Side-chain swaps in a minibinder against a Clostridium protein

The target is a peptidoglycan-binding domain-containing protein from Clostridium.

Target sequence: PIYVATIEQSKNFIGNRAKDIQAKLMRLGYDLGSWGANGIWGEFGYNALLKFQKDNGLNPDGYCGPATTAKLNELYENKEEGKLLKECKKHVLNFGDSGTFVYLAQSAMKARGIYNGIIDGKYGPAKGNGSFYKAVIELNRKLGYENDPNLGPACWEYILTK

Starting binder: MKKDEKILKEKTEKFKTSSGEEIKFKLIISGKDGKKDASAYLIENGKSKLAAEIVKEKGKLRIKLFNEDDVEIVAKALAAIIQFLIDFEK

This is the structural model for those sequences.
């Protein structure tokens, strides 16, 4: 018989790999909840892992062991990334930037409720409630990066694919 | 547009690109039973092409981007349907 891990057993087995596993599952289309790949293993990560195991003919035991890890890495490395996402990832958005990529990021973040300011394609000013600067810092914090005002590849993947 | 969905609201909006070219979007909000789609169709020479879509269902939201060759068109399309959806829900 095959025993299914509890969420706590799954969490303890995964340990500090949580963020990496979450990110790979998210790329493959699994629902990681509103917090995404934040490194905190809970119900969404656990259920995503079970579904991944079932979808791929693995034992759906809730442990990300060697067979599950190998399949996850195989599929992750072969997953075609969309052309737009690839292009966006080349453009880390910094304070003071302006243009189409800032406009796109503001749009995507507003749709997700992370940013509630105007969509003007301008990264700044840093002060004021609801600034894009503060929104990017909060997004990065949710993704496990403290006090980071730069919108990089992880941010792009989250806001365009989650 | 998905089977069994009904158009709830639509409008046409025009924008100018950075090169000065005028582009036209048809914006459609459609839905059924708690699911809403907001879509932006690029209108060129009498033809329409889906550029961006937001699907909102059971508190979850998905962004779908289609015109991957022109970031400016996609960005304008997404911004337009977001604003349209916000205005619709007020």
């Amino acid at each position: 018989p095959i025993y299914v891990a509890t969420i706590e057993q799954s969490k303890n087995f995964i340990g500090n790999r949580a963020k990496d596993i979450q990110a790979k599952l998210m790329r493959l289309g699994y629902d990681l909840g509103s917090w995404g790949a934040n490194g905190i293993w809970g119900e969404f990560g656990y259920n995503a892992l079970l579904k991944f195991q079932k979808d791929n003919g693995l034992n759906p035991d809730g442990y990300c062991g060697p067979a599950t890890t190998a399949k996850l890495n195989e599929l992750y490395e072969n997953k075609e990334e969309g052309k737009l996402l690839k292009e966006c990832k080349k453009h880390v958005l910094n304070f003071g930037d302006s243009g189409t990529f800032v406009y796109l990021a503001q749009s995507a973040m507003k749709a997700r409720g992370i940013y509630n300011g105007i969509i003007d394609g301008k990264y700044g000013p840093a002060k004021g409630n609801g600034s894009f600067y503060k929104a990017v810092i909060e997004l990065n914090r949710k993704l496990g990066y403290e006090n980071d005002p730069n919108l990089g590849p992880a941010c792009w993947e989250y806001i365009l694919t989650k | 547009m998905k089977k069994d969905e009904k158009i709830l609201k639509e409008k046409t909006e025009k924008f100018k690109t950075s090169s000065g070219e005028e582009i036209k979007f048809k914006l459609i909000i459609s839905g059924k039973d708690g699911k809403k789609d907001a879509s932006a169709y690029l209108i060129e020479n009498g033809k329409s092409k889906l550029a961006a879509e937001i699907v909102k269902e059971k508190g979850k939201l998905r962004i779908k981007l289609f015109n991957e060759d022109d970031v400016e068109i996609v960005a304008k399309a997404l911004a337009a349907i977001i604003q349209f959806l916000i205005d619709f829900e007020k």

All structures and binding effects here are computed by a model, not measured.

1. Binder Leu65, on strand 5, rests against target Leu84. What happens to binding with Leu65→Ala? Prediction: It gets weaker. Ala65 has no lasting contact, the binder shifts, and its Glu68 loses a hydrogen bond to the backbone of target Leu84. A methyl group is probably too short to replace leucine's hydrophobic contact. The starting design remains the running best.

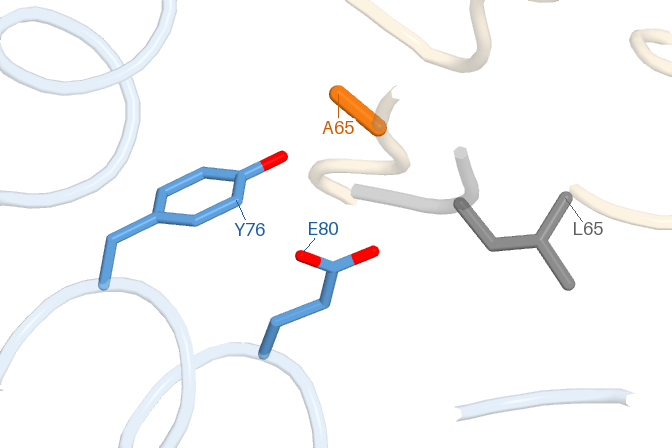
Leu65→Ala near target Tyr76 and Glu80, with the old binder overlaid on the new pose, the old side chain gray, the new one orange and target residues blue. Here and below, any dashes link polar atoms that lie close in one sampled model; some don't hold up in repeat predictions, and the text doesn't count them.

2. How does Leu65→Met, another swap of the leucine touching target Leu84, compare with the running best? Prediction: It probably underperforms, and is dropped. Met65 reaches both Leu84 and Leu160 of the target, so the contacts do not explain the loss. Branched leucine may fit better than flexible methionine.

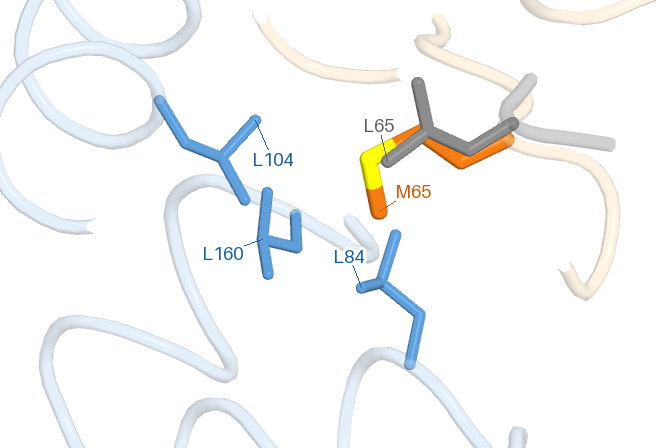
Leu65→Met with target Leu84, Leu104 and Leu160.

3. Asp69, in a binder loop, forms a salt bridge with target Lys83. Does the Asp69→Gly variant hold the target more tightly? Prediction: Seemingly not; its grip loosens, so Asp69 stays. Glycine makes no stable contact. Losing the charge pair is the likely cause, and a floppier loop may add to it.

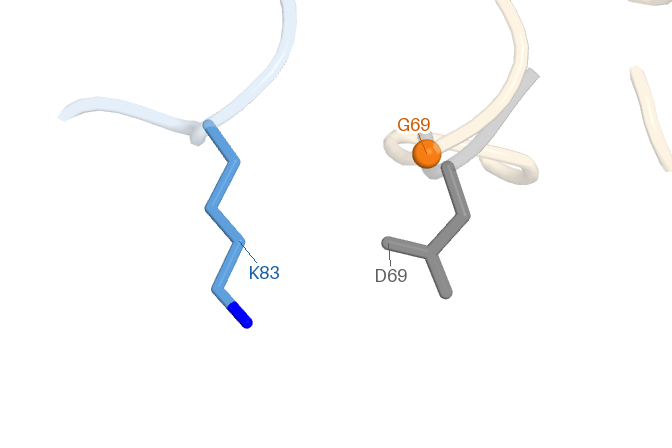
Asp69→Gly with target Lys83.

4. The binder's loop residue Glu68 lies against target Lys83 and Leu84 and hydrogen-bonds to their backbone. True or false: with Glu68→Ser, the binder no longer binds as well as the running best? Prediction: False; it binds about as well. Ser68 touches both residues and hydrogen-bonds to target Glu80, while binder Phe66 meets target Glu77. These gains may offset the lost bonds. The running best keeps Glu68.

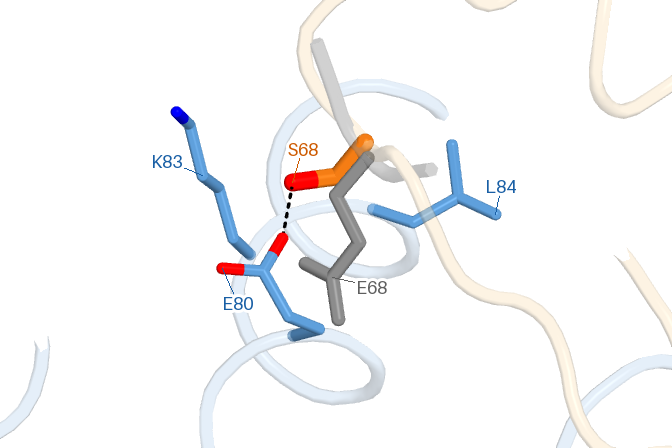
Glu68→Ser with target Glu80, Lys83 and Leu84, the old binder overlaid on the new pose.

5. Leu78, on binder helix 1, sits against target Ser107 and Ala108. Is Leu78→Asn favourable or unfavourable for binding? Prediction: Strongly unfavourable, so Leu78 stays. Asn78 only grazes target Leu84 and Leu104, and binder Glu68 loses its bonds to the target backbone. A polar amide is costly to strip of water and probably covers this patch poorly.

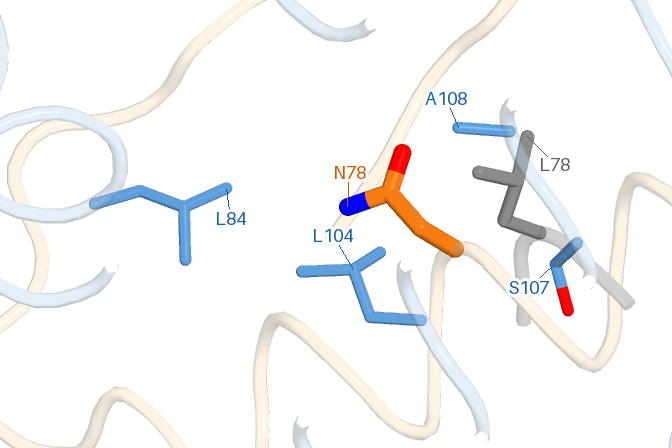
Leu78→Asn with target Leu84, Leu104, Ser107 and Ala108.

6. Binder Leu61, on strand 5, touches target Ala111, while Val71, on binder helix 1, nestles among target Leu84, Thr100 and Phe101. What happens if we go with Leu61→Val and Val71→Asp? Prediction: Binding gets much weaker, and neither swap is kept. Val61 still reaches Ala111. Asp71 retains only Phe101 and lies near the like charge of target Glu87. An acid in this greasy site is the likelier culprit, though the swaps are not tested separately.

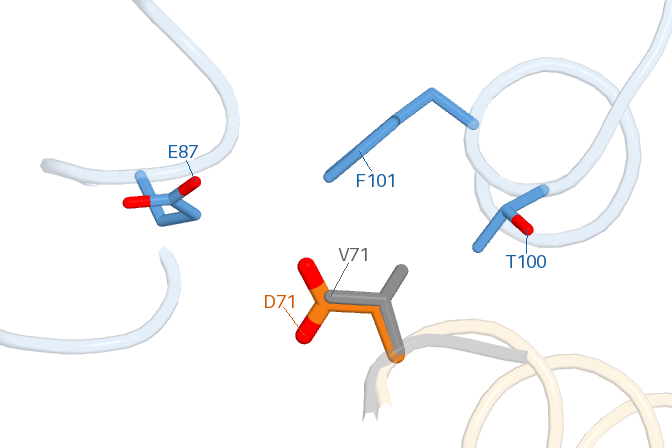
Val71→Asp with target Glu87, Thr100 and Phe101, the old binder overlaid on the new pose.

7. On binder helix 1, Lys76 leans on target Tyr103, and Ala79 on target Tyr103 and Ile119. How does Lys76→Arg with Ala79→Gly compare with the running best? Prediction: The pair probably outperforms it, and both swaps carry forward. Arg76 keeps the Tyr103 contact and adds a hydrogen bond to it, while the Gly79 backbone bonds to target Ser107. Arginine offers more hydrogen-bond donors, and losing a methyl may let the helix approach Ser107, but neither swap can be credited alone.

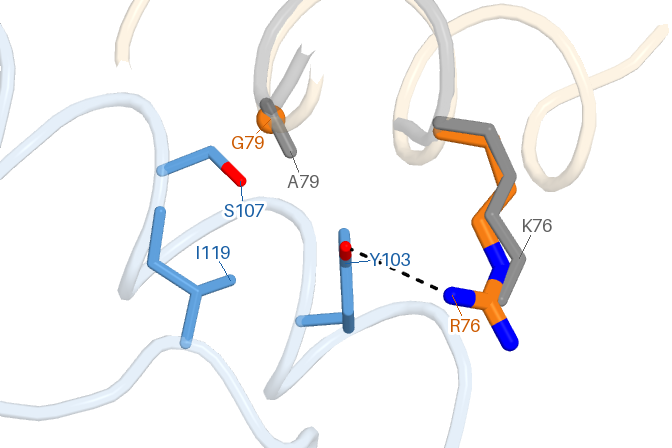
Lys76→Arg and Ala79→Gly with target Tyr103, Ser107 and Ile119.

8. Lys35, on binder strand 3, has no persistent contact with the target. Does the Lys35→Arg variant hold on more tightly? Prediction: Seemingly not; its grip stays similar. Arg35 finds no partner either, and trading positive residues away from the interface presumably matters little. Lys35 is retained.

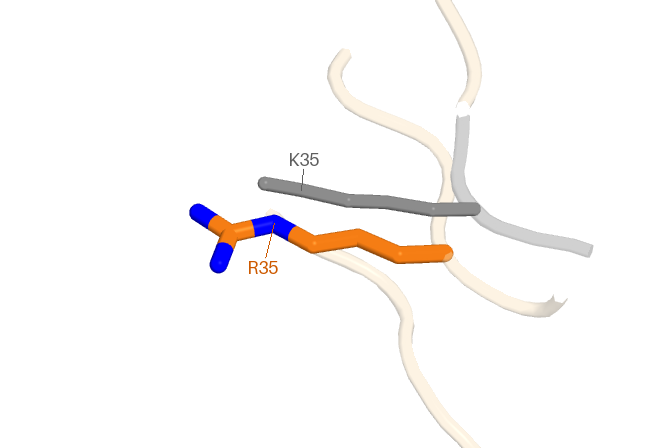
Lys35→Arg, with no target residue near enough to draw.

9. Ile82, on binder helix 1, now presses against target Lys110 and Ala111. True or false: with Ile82→His, the binder falls behind the running best? Prediction: True; it binds far less well, and the swap is dropped. The variant cannot be placed reliably on the target, so there are no contacts to interpret. The broad imidazole ring may not fit here.

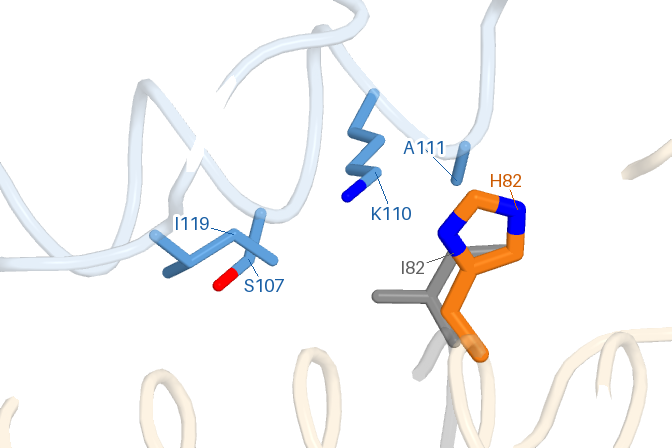
Ile82→His with target Ser107, Lys110, Ala111 and Ile119.

10. Binder Leu61 meets target Ala111, and binder Leu78 covers target Ser107 and Ala108. Is Leu61→Ile with Leu78→Asn favourable or unfavourable? Prediction: Unfavourable, so both leucines stay. Ile61 preserves its contact. Asn78 hydrogen-bonds to Ser107, but leucine's packing is gone, as is the bond from binder Gly79 to that serine. Together with step 5, this suggests that position 78 needs nonpolar bulk more than a hydrogen bond.

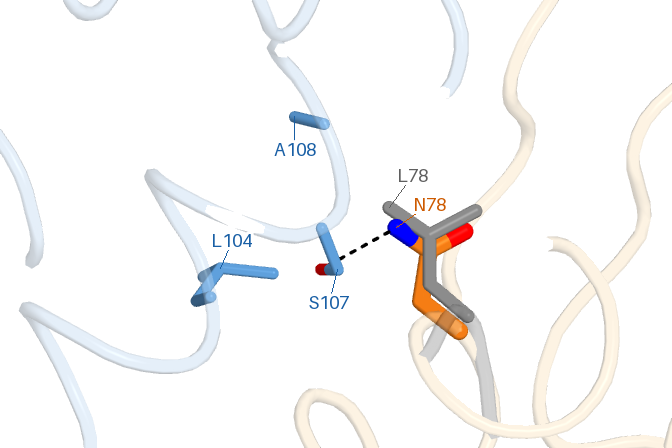
Leu78→Asn with target Leu104, Ser107 and Ala108.

11. On binder helix 1, Glu72 touches target Thr100, and Arg76 lies against and hydrogen-bonds to target Tyr103. What happens with Glu72→His and Arg76→Phe? Prediction: Binding weakens sharply, and the pair is discarded. His72 gains a hydrogen bond to Thr100. Phe76 touches Tyr103 without bonding to it, and binder Gly79 loses its bond to target Ser107. Losing the bonds gained in step 7 plausibly hurts, although His72 could share the blame.

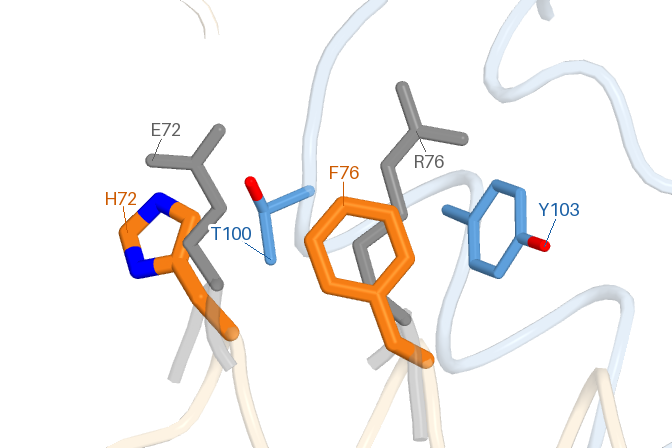
Glu72→His and Arg76→Phe with target Thr100 and Tyr103.

12. Binder Leu65 and Glu68 both contact target Leu84, and Glu68 bonds to the backbone of target Lys83 and Leu84. How does Leu65→Met with Glu68→Ala compare with the running best? Prediction: It probably underperforms by a wide margin, and is not kept. Met65 has no consistent partner, Ala68 merely touches Lys83, and binder Gly79 loses its bond to target Ser107. Methionine was already unfavourable alone, and giving up both holds on Leu84 may compound the damage.

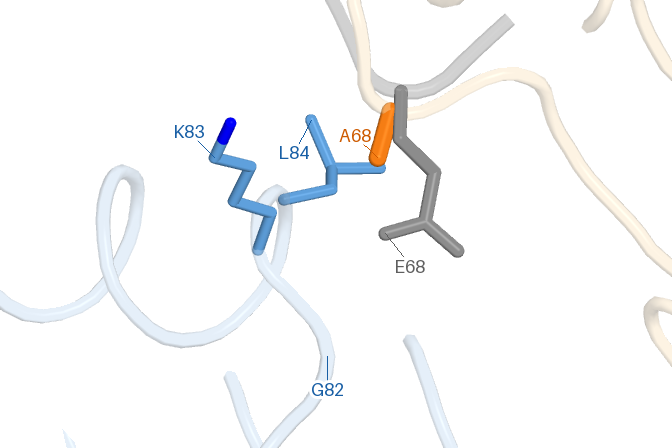
Glu68→Ala with target Gly82, Lys83 and Leu84.

13. Ala75, on binder helix 1, is tucked against target Leu104. Does the Ala75→Tyr variant hold the target more tightly? Prediction: Seemingly not; its grip loosens greatly, so Ala75 stays. No trustworthy bound arrangement emerges. The likely reason is that a large ring cannot occupy a methyl group's space without pushing the helices apart.

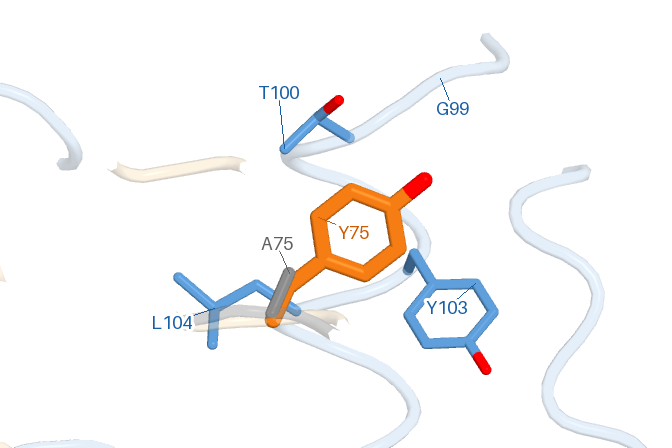
Ala75→Tyr with target Gly99, Thr100, Tyr103 and Leu104, the variant overlaid on the earlier design's pose.

14. Binder Glu68 bonds to the backbone of target Lys83 and Leu84, and binder Val71 contacts target Leu84, Thr100 and Phe101. True or false: with Glu68→Lys and Val71→Ile, the binder no longer binds as well as the running best? Prediction: False; it binds better, and both swaps carry forward. Lys68 makes no lasting contact, Ile71 touches target Leu84, Phe101 and Leu104, and binder Gln83 gains a hydrogen bond to target Lys110. Isoleucine's extra carbon may fill the hydrophobic site more fully, but its effect is not isolated.

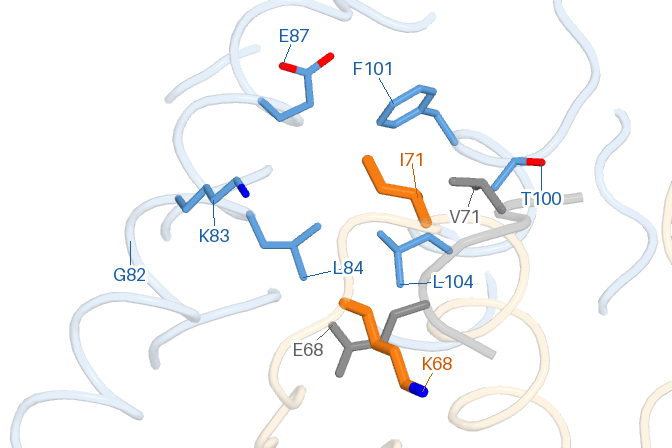
Glu68→Lys and Val71→Ile with target Gly82, Lys83, Leu84, Glu87, Thr100, Phe101 and Leu104.

15. Binder Leu65 still rests on target Leu84, while binder Lys68 lacks a regular partner. Is Leu65→His with Lys68→Arg favourable or unfavourable? Prediction: Strongly unfavourable, so the running best stands. Arg68 forms a salt bridge with target Glu80, but His65 only brushes target Tyr76. The binder shifts, and its Ile63, Ile71 and Leu78 lose contact with target Ala108, Leu84 and Ser107, respectively. Given steps 1 and 2, removing Leu65 probably costs more than the salt bridge repays.

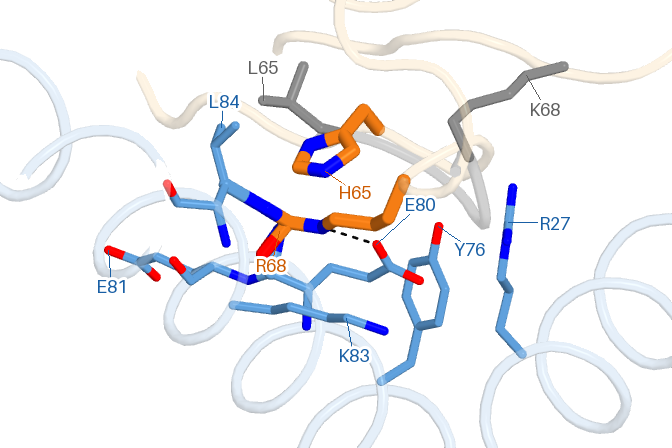
Leu65→His and Lys68→Arg with target Arg27, Tyr76, Glu80, Glu81, Lys83 and Leu84, the old binder overlaid on the new pose.

16. Gln83, on binder helix 1, hydrogen-bonds to target Lys110. What happens to binding with Gln83→Asp? Prediction: It is roughly unchanged, and Gln83 stays. Asp83 makes a salt bridge with the same lysine. The added attraction may be cancelled by the cost of drawing a charged group out of water.

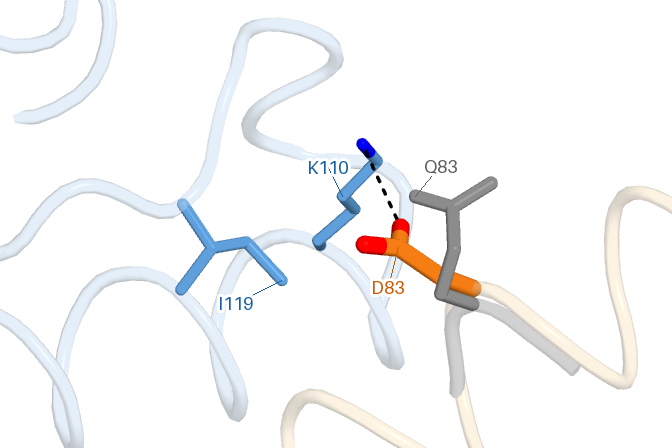
Gln83→Asp with target Lys110 and Ile119.

17. Binder Ile82 lies against target Lys110 and Ala111. How does Ile82→Thr compare with the running best? Prediction: It probably outperforms it, and is kept. Thr82 preserves both contacts, reaches target Ile119 and hydrogen-bonds to the backbone of target Ser107. Binder Lys68 also meets target Glu80. Unlike histidine, threonine is compact and branched like isoleucine, which likely lets it fit while adding a hydroxyl.

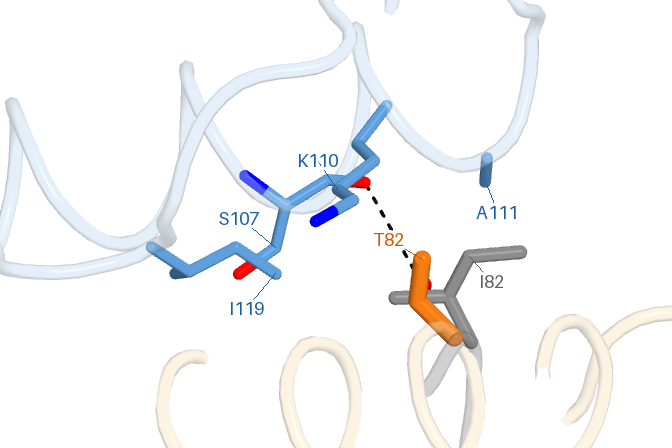
Ile82→Thr with target Ser107, Lys110, Ala111 and Ile119.

The best design overall combines Glu68→Lys, Val71→Ile, Lys76→Arg, Ala79→Gly and Ile82→Thr. It is predicted to bind far better than the start, and its interface is modelled with confidence.

Final binder: MKKDEKILKEKTEKFKTSSGEEIKFKLIISGKDGKKDASAYLIENGKSKLAAEIVKEKGKLRIKLFNKDDIEIVARALGAITQFLIDFEK

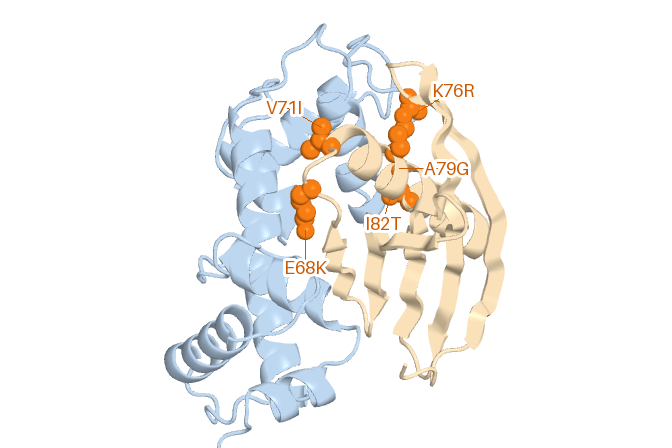
The final complex, with the target pale blue, the binder pale orange and side chains that differ from the start as orange spheres.

Against this target, the predictions favour a close hydrophobic fit carried by binder helix 1 and strand 5. That means leucine at binder position 65 against target Leu84, leucine at 78 against target Ser107 and Ala108, and a branched nonpolar residue such as isoleucine at 71 among target Leu84, Phe101 and Leu104. Where the helices meet, they favour small binder residues: Ala75, Thr82 and Gly79, the last tested only together with Arg76.

Around that core, the favoured polar pairs are binder Asp69 with target Lys83 and binder Arg76 with target Tyr103. Either glutamine or aspartate at binder position 83 suits target Lys110, and binder position 68 accepts several polar side chains. The predictions argue against replacing binder Leu65, putting rings at 75 or 82, placing asparagine at 78 and, less certainly, placing an acid at 71. A new hydrogen bond or salt bridge is not expected to make up for lost hydrophobic packing here.